A binder for this site on the DUF3168 domain-containing protein from Enterococcus has to satisfy two kinds of chemistry at once. Greasy side chains on a helix and a neighboring strand offer surface to bury, but around them lie charged residues and backbone groups that need suitable partners or access to water.

Target sequence: MIKKMPDQEIFDEVYKLCRRFTENVFDHRPANETSYPFVDIGATYITNFPTKSAIKGTVTIDLNVWGLAQQRKSVSDLANQIFLASLEMRETPNYFISTDIQSSTITLREDNSTNTRLWRGMLSLSINF

Starting design, a 63-residue minibinder: HRKLSREELREILKIFFQMADAAIDRLYEANGGDGKMHDDAVEKFYRAFNQAFREMVKRIESQ

This is the structural model for those sequences.
Amino acid sequence: MIKKMPDQEIFDEVYKLCRRFTENVFDHRPANETSYPFVDIGATYITNFPTKSAIKGTVTIDLNVWGLAQQRKSVSDLANQIFLASLEMRETPNYFISTDIQSSTITLREDNSTNTRLWRGMLSLSINF
Amino acid sequence: HRKLSREELREILKIFFQMADAAIDRLYEANGGDGKMHDDAVEKFYRAFNQAFREMVKRIESQ
């Protein structure tokens, strides 16, 4: 069995975690946002420090929760639920993991870059392996 | 002094998130409900919130 890399397994675990709270989870920002609110899982970054006996490091995953102007509470609730649930993640198939709460962030902002006013919940989850 | 358990951190965060939502609701009510809060006030609040939470945890765990 080929062992997946930490960033792929952690991405898969985060994707599964988000789906506990919403069906609308995408690995890219969808072109048509008719199903608000939704989650996109954006950039994934890995910083690893191989040791003599193991690969150690950190995967940072950026997520966005998008909602319509009237959906601020739904966006914040969904973002908060995902952030809180990420603290419960303990492992992937091949790695023991732990979310580093002090390196992880959550921010909420209005997005006026389009004609549609949107709320954007921005999460950066820092996950050690 | 002691490391906060993951469950303790989760419960504290849950309370912090509830307080953040309530505070933002009060700011919107005070500004007439649909007034754009000036200069990304909600984002600035969350940035301050993240910083305060980290400092609190650091102080507890470093004692």

The binder lays two helices across the site, the first mainly against the target's helical face and the second mainly along the strand. All structures and outcomes here are predictions from a computer model, untested by experiment. Each mutant alters one binder residue and is compared with the best design so far.

## Mutant 1: D34→N

D34→N leaves predicted affinity about where it was. The aspartate sits in a binder loop and only grazes the target's R117, while asparagine finds no lasting partner. The charge seems to contribute little, and the starting design stays.

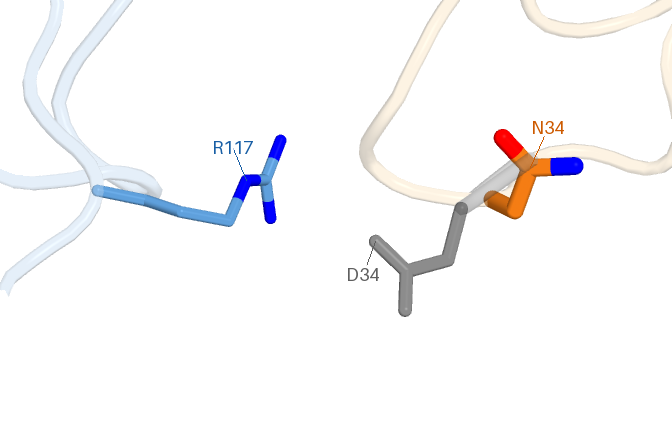
D34→N near target R117, with the old side chain in gray, the new one in orange and target residues in blue. These views use one predicted model apiece and draw its polar contacts as dashes; the text counts only contacts that most of the models share.

## Mutant 2: F17→Y

F17→Y is predicted to be severely damaging. In the first helix, phenylalanine nestles against the target's N80, F83, L84 and I106; with tyrosine, the binder cannot be placed reliably. The added hydroxyl probably fits poorly in this largely nonpolar patch.

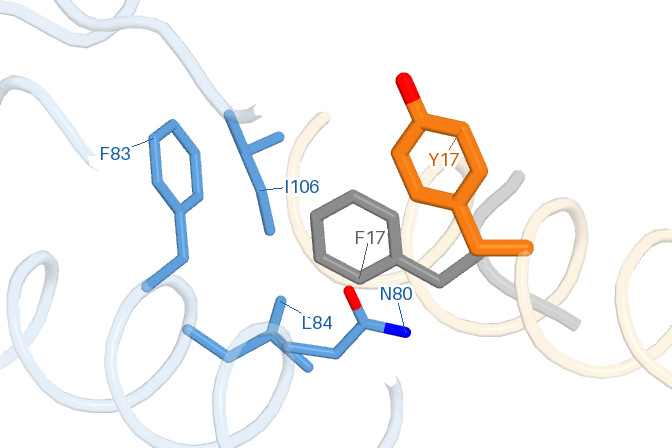
F17→Y laid onto the earlier pose, with target N80, F83, L84 and I106.

## Mutant 3: R54→K

R54→K is expected to enhance affinity. Like arginine, this second-helix lysine rests on the target's Q102 and hydrogen-bonds to the backbone of Q102 and S104. Its own backbone now also bonds to Q102, and binder K58 settles against that residue, although some first-helix contacts disappear. The slimmer side chain may let the helix sit more snugly. K54 is carried forward.

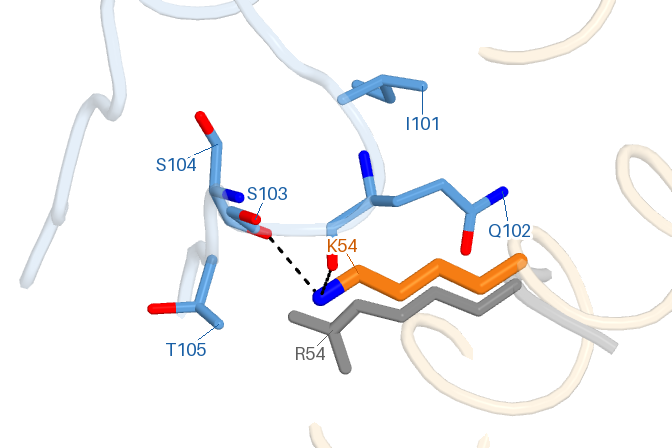
R54→K beside the target stretch from I101 to T105.

## Mutant 4: D39→A

With D39→A, predicted affinity rises. The aspartate, in the second helix, puts a negative charge near the target's E110. Alanine instead touches both E110 and W119, plausibly trading repulsion for a close fit. Elsewhere, binder Y46 gains a hydrogen bond to target N80, while two bonds to the strand's backbone are lost. A39 joins K54 in the best design so far.

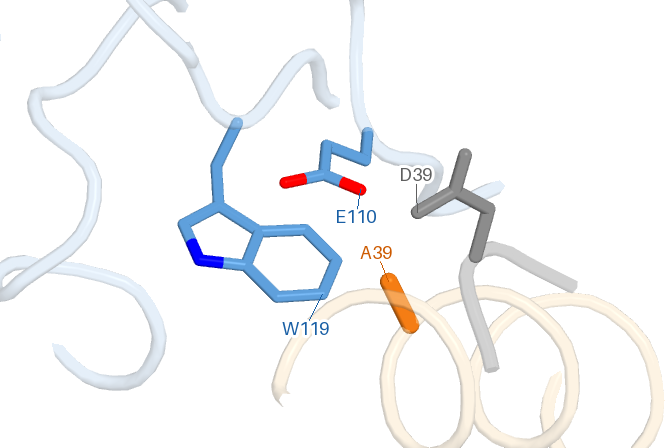
D39→A with target E110 and W119, the old binder laid onto the new pose.

## Mutant 5: Q18→D

Q18→D is predicted to be tolerated, with no real gain. Neither side chain at this first-helix position keeps in contact with the target, which probably explains why the new charge matters so little. Q18 stays.

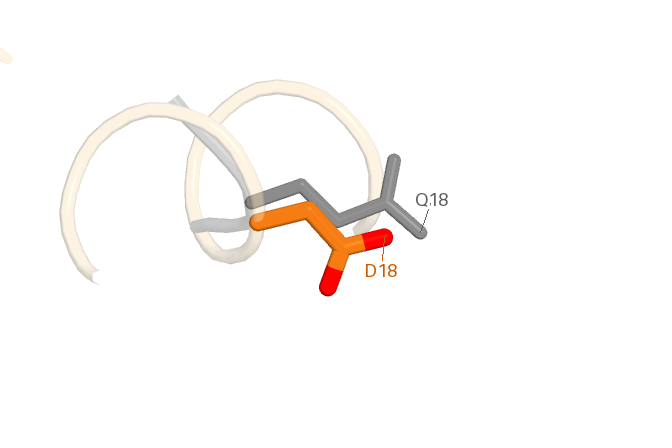
Q18→D, with no target residue close enough to draw.

## Mutant 6: Y28→W

The Y28→W mutant underperforms badly in silico. Tyrosine, late in the first helix, leans on the target's R72, whereas the tryptophan version has no dependable pose. The larger ring may be awkward in this particular arrangement, but the contacts do not establish a cause.

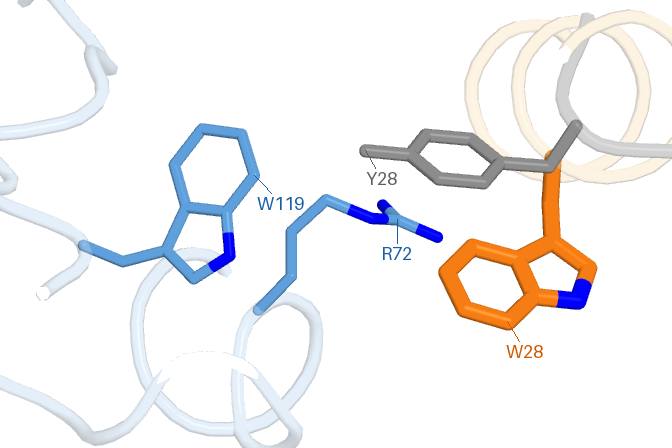
Y28→W laid onto the earlier pose, with target R72 and W119.

## Mutant 7: A48→G

A48→G is expected to reduce affinity. Neither residue holds a contact with the target, and binder N50 even regains a hydrogen bond to the backbone of target I106, so the interface does not explain the loss. Glycine's flexibility may weaken the second helix.

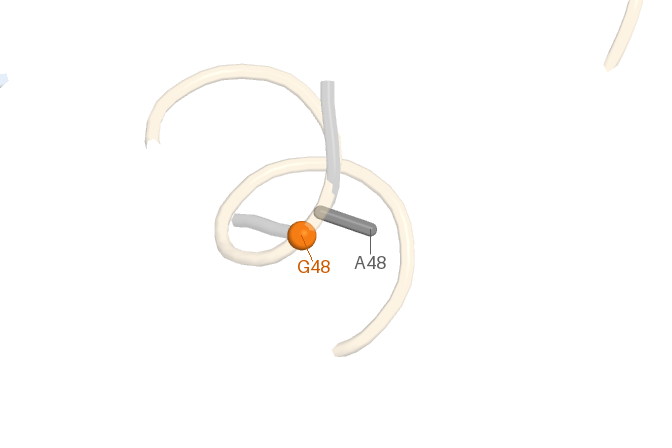
A48→G, with no target residue near enough to show.

## Mutant 8: E43→K

Predicted affinity falls sharply with E43→K. From the second helix, glutamate lies against the target's T107 and R109 and forms a salt bridge with the latter. Lysine would bring two positive charges together, a likely reason that no convincing pose emerges.

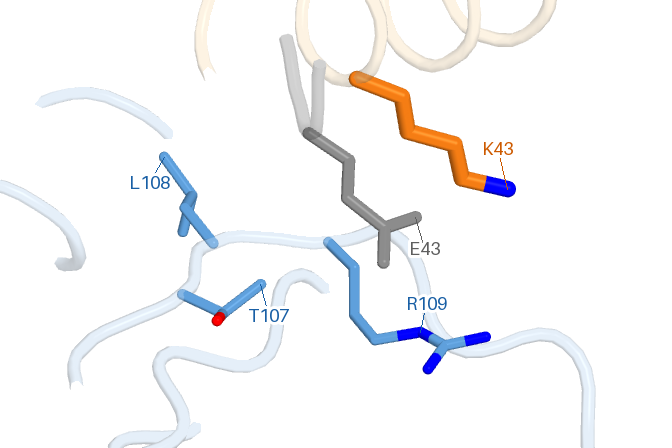
E43→K laid onto the earlier pose, with target T107, L108 and R109.

## Mutant 9: N50→R

N50→R is expected to hurt considerably. In the best design so far, this second-helix asparagine only brushes the target's I106, yet arginine leaves the complex without a reliable pose. There may be too little room beside the strand for a long, charged side chain.

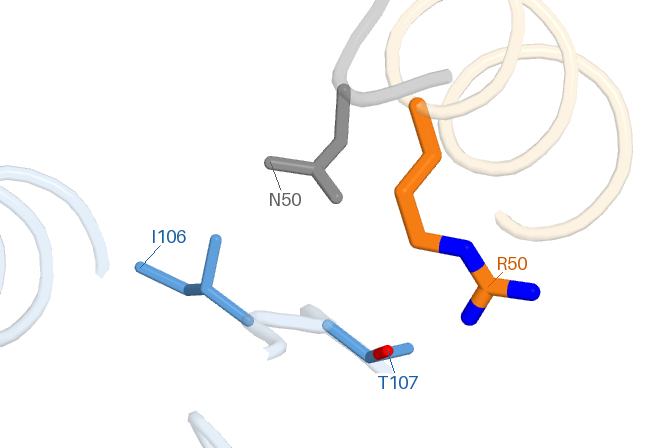
N50→R laid onto the earlier pose, with target I106 and T107.

## Mutant 10: Y46→P

Y46→P is predicted to be very damaging. Tyrosine spans the site, hydrogen-bonding to the target's N80 while covering I106, T107 and L108. With proline, the binder's placement is uncertain. Proline lacks both the aromatic ring and the hydroxyl, and may also kink the second helix; these effects cannot be separated here.

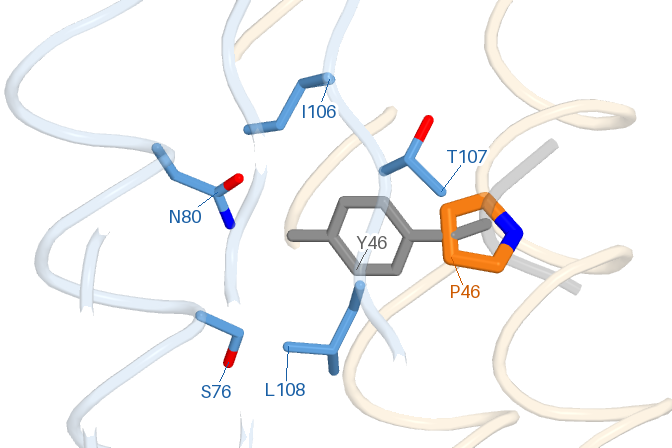
Y46→P with target S76, N80, I106, T107 and L108.

## Mutant 11: R6→N

The R6→N mutant outperforms the best design so far in silico. Near the start of the first helix, arginine presses against the target's R90, which is also positive. Asparagine instead touches L87 and hydrogen-bonds to S98 and the backbone of T99, suggesting that a short, neutral, polar group suits this corner.

Further along, binder D21 gains salt bridges to target R72 and K73, while binder D25 loses its bridge to K73 and binder Y28 leaves R72. N6 is carried forward alongside A39 and K54.

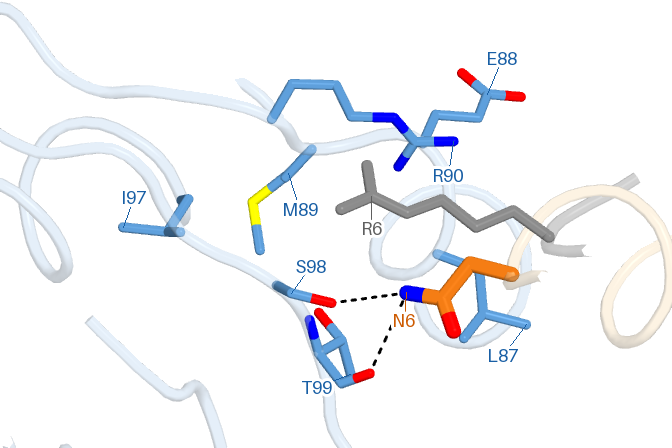
R6→N among target residues including L87, R90, S98 and T99.

## Mutant 12: L9→V

Predicted affinity hardly moves with L9→V. Both side chains reach from the first helix to the target's I101, so the smaller hydrophobic residue appears sufficient. L9 is retained.

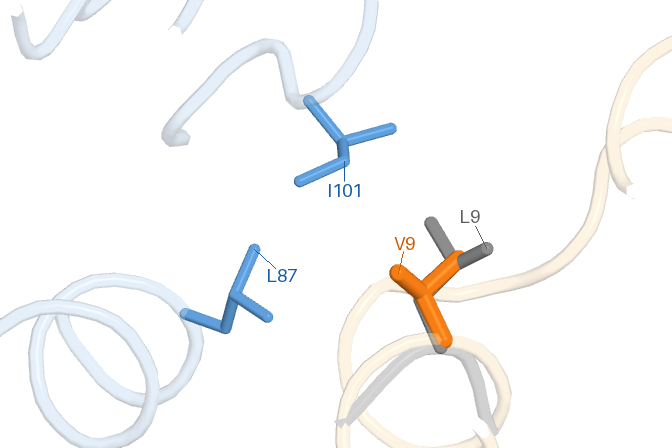
L9→V with target L87 and I101.

## Mutant 13: Y28→W

Tried again on the design carrying N6, Y28→W is predicted to be tolerated, though it earns no place. Now neither ring stays in touch with the target. Tyrosine's departure from target R72 may explain the contrast with mutant 6: the same change can fare differently once its surroundings shift.

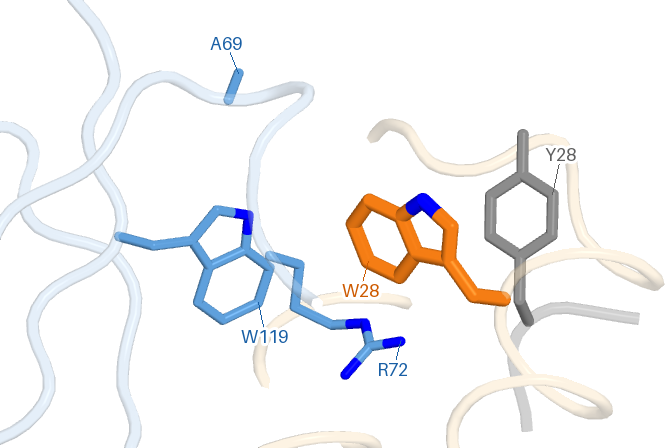
Y28→W with target A69, R72 and W119.

## Mutant 14: F17→L

F17→L performs about as well in silico as the best design so far, which stays. Leucine keeps the contacts with target N80 and L84 but loses F83 and I106, while binder L13 picks up target I101. Taken with the tyrosine result, this suggests that a nonpolar side chain matters more here than an aromatic ring.

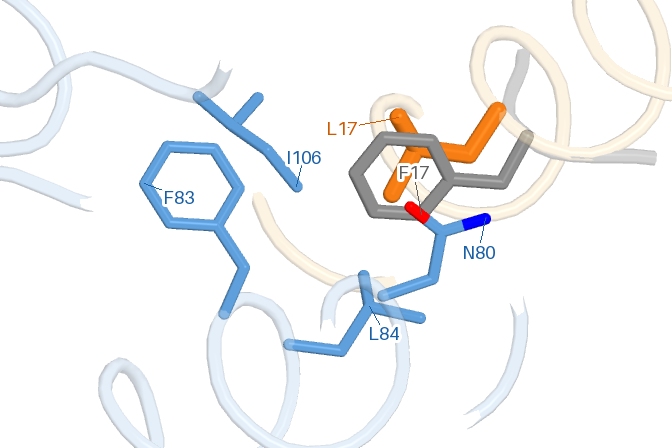
F17→L with target N80, F83, L84 and I106.

## Mutant 15: L13→A

L13→A is expected to reduce affinity greatly. This first-helix leucine sits on the target's F83 and L84, whereas alanine scarcely reaches L84. Binder N6 also loses its contacts with target L87, S98 and T99, bonding to R90 instead. Removing the hydrophobic bulk seems to unseat this end of the helix.

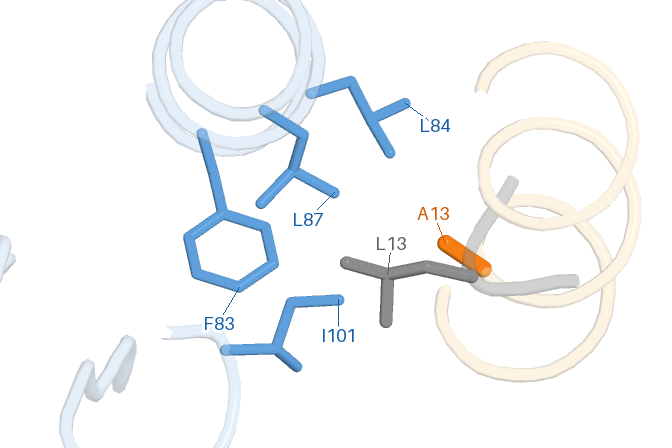
L13→A with target F83, L84, L87 and I101.

## Mutant 16: I24→P

I24→P makes little difference to predicted affinity and is not kept. Isoleucine's contact with the target's R72 disappears, while binder D21 gains hydrogen bonds to target S76 and N80, and binder D25 takes over its salt bridge to K73. These shifts may compensate, but they do not explain how the first helix accommodates a proline.

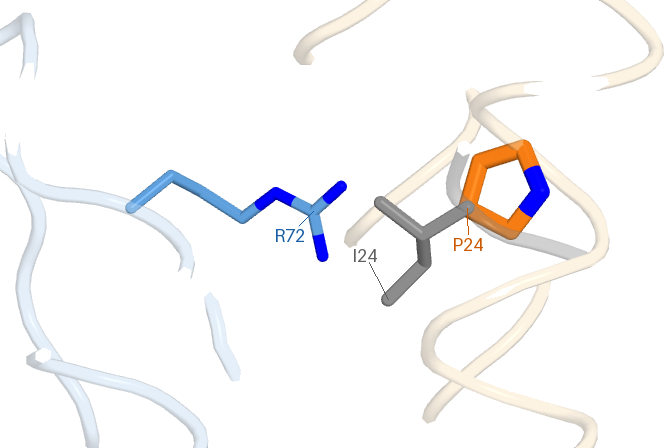
I24→P beside target R72.

## What the target wants

The best design overall combines R6→N + D39→A + R54→K. It has a confidently modelled interface and far outperforms the starting design in silico.

Final sequence: HRKLSNEELREILKIFFQMADAAIDRLYEANGGDGKMHADAVEKFYRAFNQAFKEMVKRIESQ

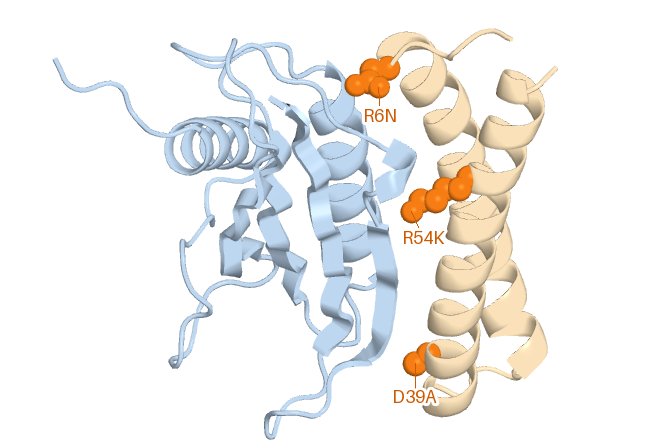
The final complex, with the target in pale blue, the binder in pale orange and the changed side chains as orange spheres.

The predictions favor a hydrophobic center on the first helix. Binder position 13 needs leucine-like bulk against target F83 and L84, position 17 takes phenylalanine or leucine, and position 9 takes leucine or valine against target I101. On the second helix, binder Y46 links the target's helix and strand, with binder V42 covering target L108 and W119.

Around that center, they favor matching the local charge and space: a neutral asparagine at binder position 6 near target R90, a small alanine at 39 near target E110, and glutamate at 43 beside target R109. Binder N50 and K54 supply hydrogen bonds to the target's backbone. Binder R10 pairs with target E88, and binder D21 and D25 face target R72 and K73, though these three were never varied.

The changes to avoid, by these predictions, are a hydroxyl on the ring at binder position 17, shrinking 13 to alanine, a positive charge at 43, arginine at 50, proline at 46 and glycine at 48. Tryptophan at 28 is at best neutral.